# Designing a minibinder for deoxyribosyltransferase

The target is a deoxyribosyltransferase, with the sequence: MPTKHAIISQPMKGVDPDKVKLQREKAETAVRAAGYEPIDTVYEEDFKYDVNNDVVNPALWHMGLALMRLSKAHMIYMCDGWDTTRGCTLEHQAALAFGVDIMYETN

The starting binder is: GEDPDVIDFDKLTEADVALVILYVDALPSASPQDRRATIRLLRRYAENPNFNELFRARDPEAFERFIAYVREQ

Modelled complex:
């Protein structure tokens, strides 16, 4: 059976790092229980652009990386709070528009 | 607030209208769960009267579809 991959969409900025870690662990557990492996390709793509001095909008550049990672996934898991940030909201919108399956954090 | 990633629903612009139009266009093919999640977000946008005015002025037909989804249920 081919391995299915998922992206975890999580609000990060301004959030307590310990809470971010706990939310991530909960998300990874749920994603694996659903039969997916979380994608970890961030390092490879960051390496391609880590010496690039012509980036004028770092937030947009990071959004581009997020969409490239989403293109490799069968599913995206939306952590609580996703609907308060542009980054997570854009990932959600892309998933709807291009037919990526969506899972939502539950209590 | 001051964080550019956090959505400030009190300061919505023409760029937000463009993004919401794309959301509305995706709803007919969305699962029931995805539709509910999206509509909850769209209601937050619809609470801003200036956003509604910008939307209606830009694309009145899309605005009517947007309002229909916001009023669903």
């Amino acid at each position: 059976m081919p391995t299915k991959h998922a992206i975890i969409s999580q609000p990060m900025k301004g959030v307590d790092p310990d809470k971010v870690k706990l939310q991530r662990e909960k998300a990874e557990t749920a994603v694996r229980a659903a039969g997916y492996e979380p994608i970890d390709t961030v390092y490879e793509e960051d390496f391609k652009y880590d010496v690039n001095n012509d980036v004028v909008n770092p937030a947009l550049w990071h959004m581009g990386l997020a969409l490239m990672r989403l293109s490799k996934a069968h599913m995206i898991y939306m952590c609580d709070g996703w609907d308060t940030t542009r980054g997570c909201t854009l990932e959600h919108q892309a998933a709807l528009a291009f037919g990526v399956d969506i899972m939502y954090e539950t209590n | 607030g001051e964080d550019p990633d956090v959505i400030d629903f009190d300061k919505l612009t023409e760029a937000d209208v463009a993004l919401v139009i794309l959301y509305v266009d995706a709803l007919p093919s969305a699962s029931p769960q995805d539709r509910r999640a999206t509509i909850r977000l769209l209601r937050r946008y619809a609470e801003n009267p200036n956003f509604n005015e910008l939307f209606r002025a830009r694309d009145p037909e899309a605005f009517e579809r947007f309002i229909a989804y916001v009023r669903e249920q």

Nothing here is measured: all structures and binding effects are computational predictions.

## Mutant 1

Does swapping the binder's I to A at position 7 and T to N at 38 disrupt association with the target? Yes, predicted association is severely disrupted.

In the starting design, our first incumbent, loop residue I7 packs against target T84, T85 and R86 and makes a backbone hydrogen bond with T84. T38 in helix 2 only grazes target H92 and L96. The mutant cannot be placed reliably. Alanine plausibly leaves a gap where isoleucine fits, though N38 may share the blame.

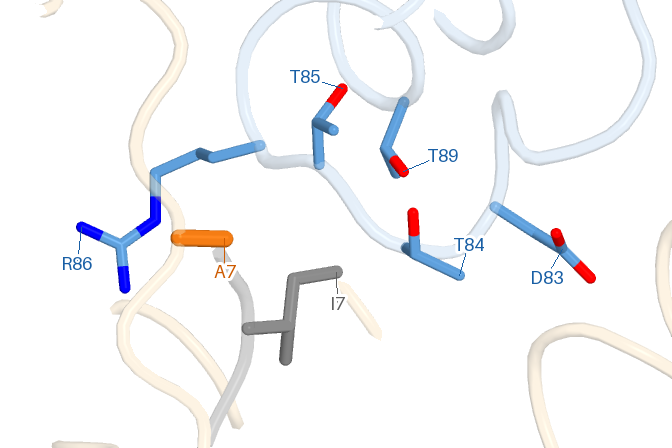
I to A at position 7 near target T84, T85 and R86, with the old side chain gray, the new one orange and target residues blue. Only one of the repeated predictions is pictured each time, with dashes for its possible hydrogen bonds; some don't hold up in repeat predictions, and the text doesn't count them.

## Mutant 2

Are D to E at position 3, F to I at 9, L to N at 19 and A to P at 26 likely to make the binder stickier? No, it is predicted to be less sticky.

In the incumbent, D3 rests on target K13, L19's backbone hydrogen-bonds to target Q93, and F9 and A26 brush target D83 and L96 respectively. No dependable binding geometry emerges afterward. Proline lacks the backbone NH that helices use, so it may distort helix 1, but no swap is isolated.

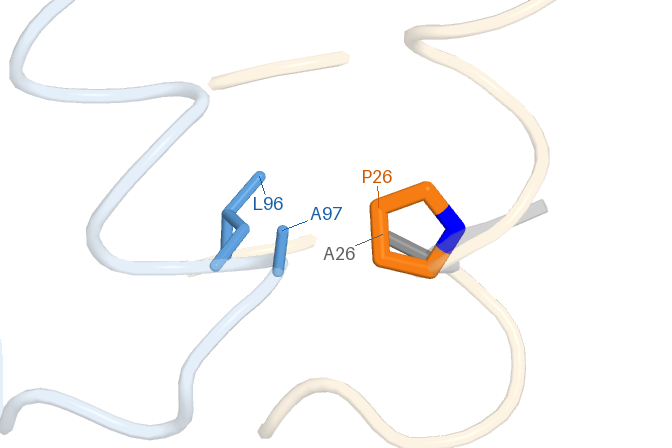
A to P at position 26 beside target L96 and A97.

## Mutant 3

Do E to G at position 2 and A to G at 18 strengthen or weaken the complex? They are predicted to strengthen it, and this mutant becomes the incumbent.

Neither position, in the opening loop and helix 1 respectively, touches the target steadily before or after. Glycine allows more backbone freedom, but the contacts do not explain the gain.

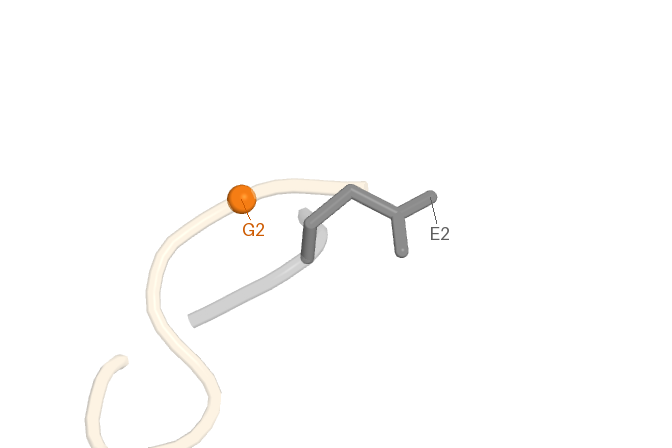
E to G at position 2, with no target residue close enough to draw.

## Mutant 4

After Q to E at position 33 and E to A at 47, does the binder bind more or less avidly? Apparently neither; predicted binding looks unchanged, and the incumbent stays.

Both sit in helix 2. E33 lies against target Y104 as the similarly shaped Q33 does, and position 47 makes no lasting contact. A new salt bridge from binder R44 to target D83 brings no evident benefit.

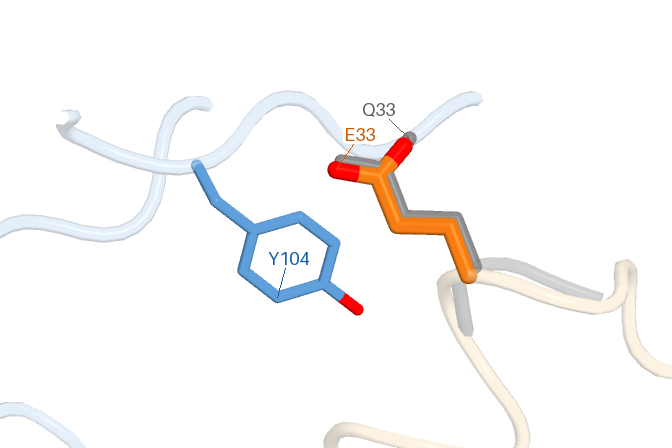
Q to E at position 33 beside target Y104.

## Mutant 5

Consider I to E at position 7, F to W at 9, Q to H at 33 and L to P at 41. Do they raise, lower or preserve binding? They sharply lower predicted binding.

The mutant's placement is uncertain. Glutamate puts a charge where I7 packs against the target's T84–R86 stretch. Proline may kink helix 2 where L41 meets target W82, D83 and T89. Either could be costly, as could the new rings near target D83 and Y104.

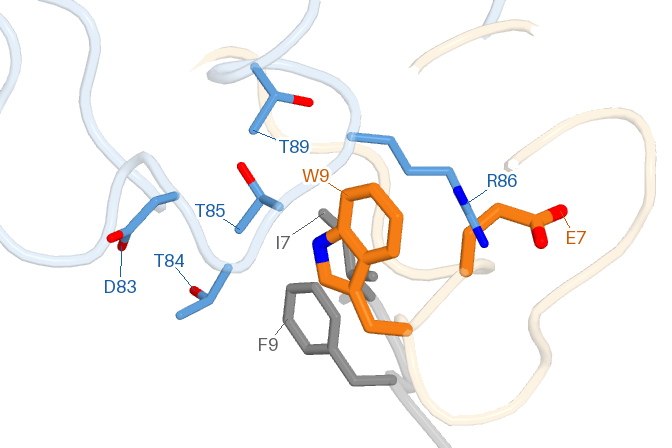
I to E at position 7 and F to W at 9, laid onto the earlier design's pose near target D83 through R86 and T89.

## Mutant 6

Suppose someone swaps D to N at position 5 and L to M at 41. Would that be an upgrade for binding? No, the prediction is more of a wash, so the incumbent stays.

N5 keeps D5's hydrogen bonds to the backbone of target R86 and G87, suggesting that the charge is dispensable. M41, still hydrophobic, retains target W82 and D83 but leaves T89, which binder Y23 now packs against. Binder L19 trades its hydrogen bond to target Q93 for packing, and the R44 salt bridge reappears.

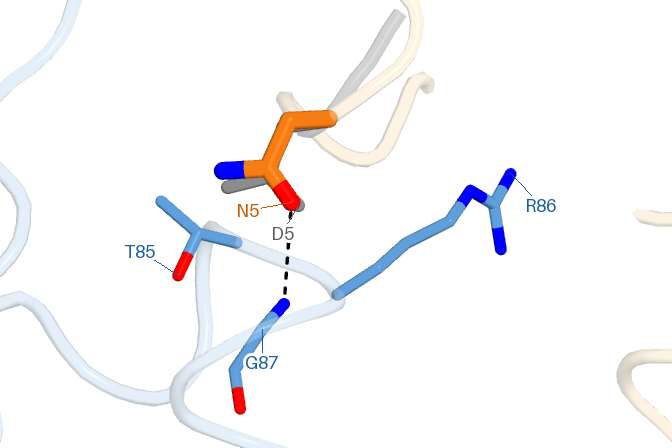
D to N at position 5 beside target T85, R86 and G87.

## Mutant 7

Do D to E at position 3, D to N at 16 and A to S at 30 disrupt association? Yes, predicted association suffers.

D16 in helix 1 forms a salt bridge with target R86, whereas neutral N16 holds no steady contact. That loss is the likeliest cause, since loop positions 3 and 30 only skim the target, near K13 and L96, in either design.

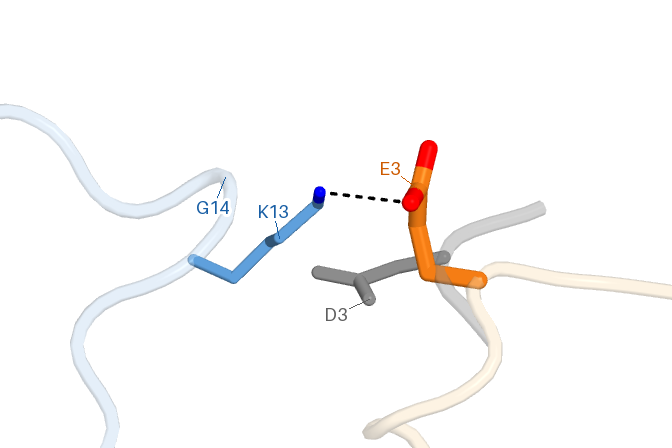
D to E at position 3 near target K13 and G14.

## Mutant 8

Are D to E at position 25, L to F at 42 and I to R at 67 likely to make the binder stickier? Yes, it is predicted to be stickier, and it becomes the incumbent.

These positions, in helices 1, 2 and 4, have no persistent target contacts. Elsewhere, binder L19 and L22 now pack on target Q93, and the backbone hydrogen bond to Q93 passes from L19 to L22. The swaps may reseat helix 1 indirectly; glutamate generally suits helices better than aspartate.

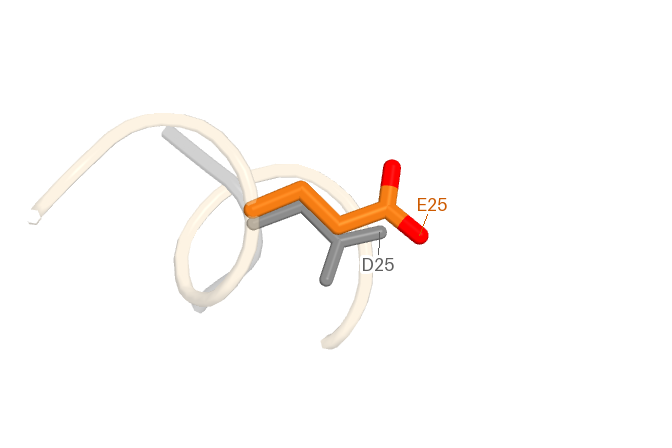
D to E at position 25, with no target residue within drawing range.

## Mutant 9

Do D to E at position 16, D to F at 34 and A to V at 37 strengthen or weaken the complex? They are predicted to weaken it greatly.

In the incumbent's helix 2, D34 nestles against target L96, I102 and Y104 and hydrogen-bonds to Y104, which A37 also touches. Phenylalanine cannot make that bond, and both replacements add bulk. E16 keeps the charge facing target R86 but changes its reach. With no trustworthy pose, crowding remains an inference.

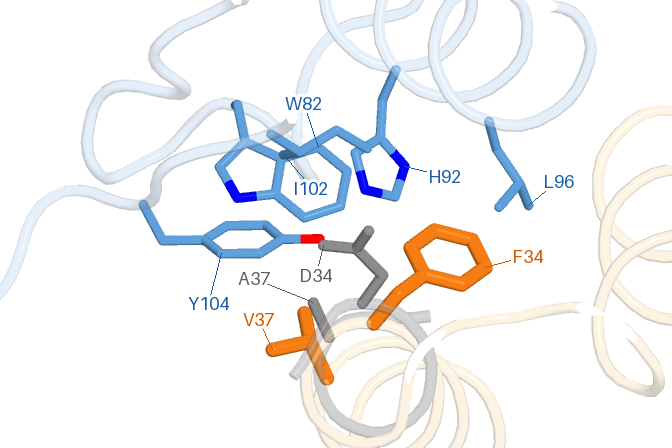
D to F at position 34 and A to V at 37 near target W82, H92, L96, I102 and Y104.

## Mutant 10

After Q to R at position 33, Y to F at 45 and E to R at 64, does the binder bind more or less avidly? Neither, by prediction, and the incumbent remains.

R33 still lies on target Y104 and reaches the backbone of I102 with a hydrogen bond, while binder D5 loses a hydrogen bond to the backbone of target R86. These changes may offset each other. Positions 45 and 64 form no steady contacts.

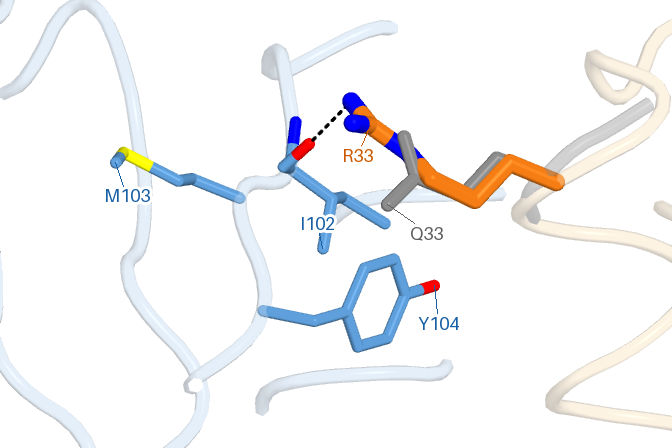
Q to R at position 33 beside target I102, M103 and Y104.

## Mutant 11

Consider G to A at position 18 and E to A at 47. Do they raise, lower or preserve binding? They lower it, according to the prediction.

Neither position engages the target. Binder R44 again pairs with target D83, and binder D5 loses a hydrogen bond to the backbone of target R86. Because A47 is tolerated in mutant 4, suspicion falls on undoing G18, although it is never tested alone.

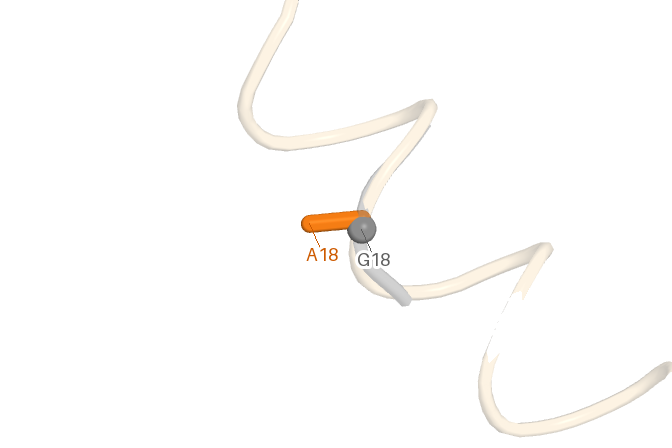
G to A at position 18, with no target residue near enough to show.

## Mutant 12

Suppose someone swaps T to D at position 13 and Q to E at 33. Would that be an upgrade? No, predicted binding is about level, so neither swap is kept.

Binder position 13, in a loop, makes no steady contact. E33 preserves the packing on target Y104, which seems to need no particular charge.

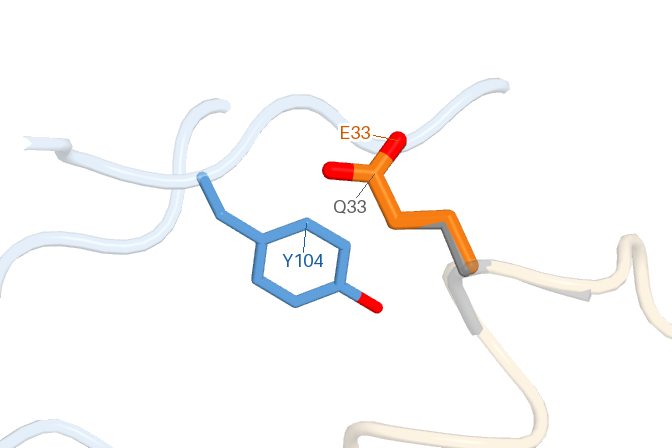
Q to E at position 33 next to target Y104.

## Mutant 13

Do Q to E at position 33 and Y to F at 45 disrupt association? No, predicted association is essentially unaffected, and the incumbent holds.

The contact with target Y104 survives again. Removing binder Y45's hydroxyl costs no interaction with the target, as that residue has none to lose.

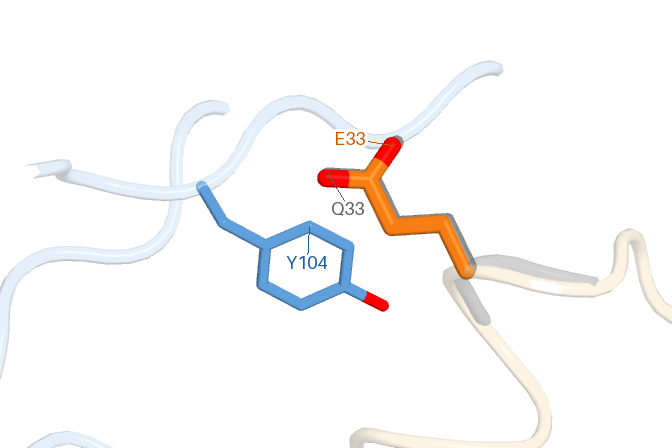
Q to E at position 33 alongside target Y104.

## Mutant 14

Are T to D at position 13, S to G at 29, Q to E at 33 and L to M at 54 likely to make the binder stickier? Yes, the prediction is stickier, and all four swaps enter the incumbent.

Only position 33 touches the target steadily, still at Y104, but binder A26 gains packing on target A97. D13 and E33 make no difference in mutant 12, which points toward G29 or M54 (in helix 3), perhaps in combination with them. Glycine at the end of helix 1 might let A26 settle closer.

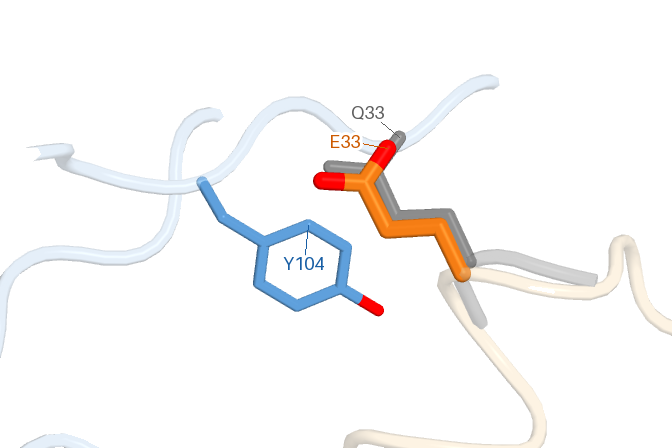
Q to E at position 33 by target Y104.

## Mutant 15

Do D to E at position 5, T to Y at 38 and L to Y at 41 strengthen or weaken the complex? The modelled complex is far weaker.

The mutant finds no convincing pose. Its longer E5 may misplace the hydrogen bond that D5 makes to the backbone of target G87. The tyrosines may also crowd helix 2's face, where T38 grazes target H92 and L96 and L41 rests on target D83.

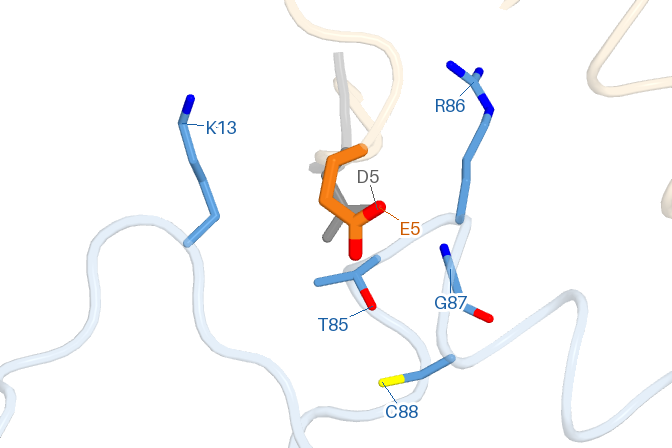
D to E at position 5 near target K13, T85, R86, G87 and C88.

## Mutant 16

After D to L at position 5, I to L at 7 and L to T at 22, does the binder bind more or less avidly? Much less avidly, the prediction suggests.

L5 keeps the backbone pairing with target R86, but its nonpolar side chain cannot hydrogen-bond to G87. L7 retains I7's contacts, and T22 exchanges packing on target Q93 for another hydrogen bond to it. The lost G87 bond and Q93 packing are plausible causes, though leucine might also fit position 7 less well.

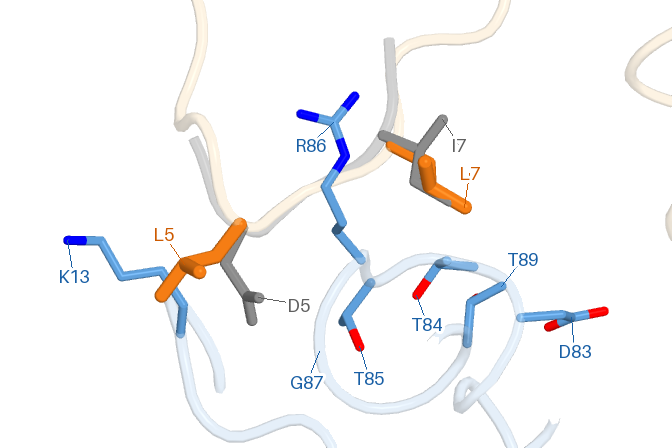
I to L at position 7 and D to L at 5 near target K13, D83 through G87 and T89.

## Mutant 17

Consider G to N at position 1, E to D at 25 and E to R at 33. Do they raise, lower or preserve binding? They lower predicted binding.

R33 keeps the packing on target Y104, and positions 1 and 25 have no steady contacts, so the interface offers no clear explanation. Arginine is tolerated in mutant 10, which makes reversing the earlier swap at 25 a suspect.

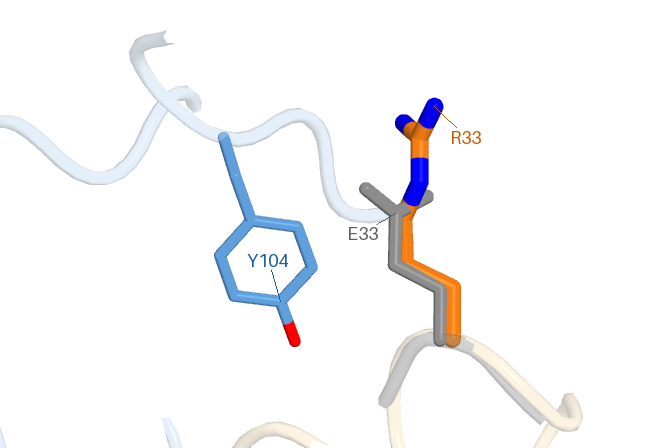
E to R at position 33 beside target Y104.

## Mutant 18

Suppose someone swaps P to E at position 4, D to T at 13, E to D at 25 and F to L at 42. Would that be an upgrade? No, it is a predicted downgrade.

P4's backbone hydrogen-bonds to target R86, whereas E4 only brushes target K13 and R86, perhaps because the loop loses proline's rigidity. The other positions make no steady contact. Still, binder L19 and L22 lose their packing on target Q93, and the backbone bond returns to L19, undoing mutant 8's rearrangement. Binder L41 regains target T89 without rescuing the result.

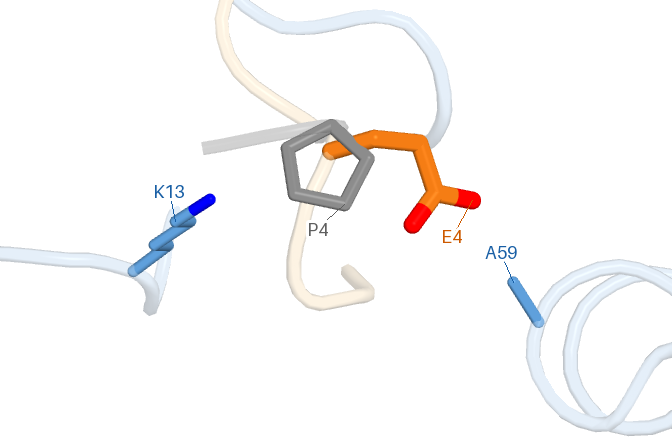
P to E at position 4 near target K13 and A59.

## What the predictions favor

The best design is mutant 14, which also carries the swaps of mutants 3 and 8 and is predicted to bind far better than the start: GGDPDVIDFDKLDEADVGLVILYVEALPGASPEDRRATIRLFRRYAENPNFNEMFRARDPEAFERFRAYVREQ

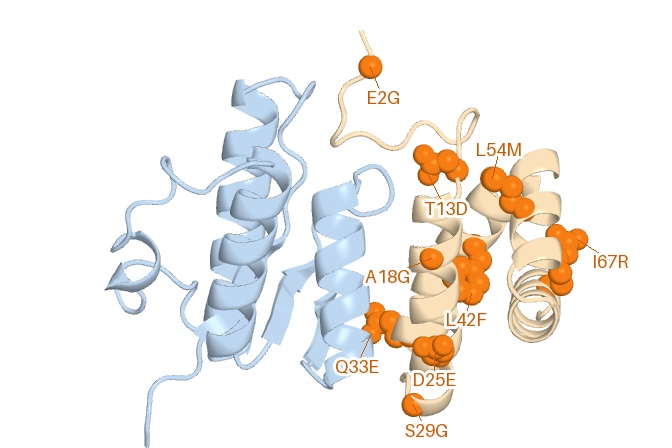
The final complex, with the target pale blue, the binder pale orange and side chains that differ from the start shown as orange spheres.

Along the target's T84–G87 stretch, the predictions favor backbone hydrogen bonds from binder P4, D5 and I7, a short polar D or N at position 5, and isoleucine packing at 7. An acidic D16 complements target R86.

Against the target's helix, they favor L19 and L22 packing on Q93, and a small A26 on L96 and A97. Binder Y23, never varied, packs on target H92, Q93 and L96 and hydrogen-bonds to H92 and the T89 backbone.

At target Y104, they favor a compact, hydrogen-bonding D34 and a small A37, while position 33 accepts Q, E or R. Position 41, on target D83, accepts hydrophobic L or M. The predicted gains accompany swaps mostly outside the interface, so G18, E25, G29, F42 and their companions are worth keeping together.

Although grouped swaps leave individual blame uncertain, the predictions argue against replacing I7, lengthening or stripping the polar group at 5, neutralizing D16, putting proline in the contact helices, or adding bulk at 34, 37, 38 and 41.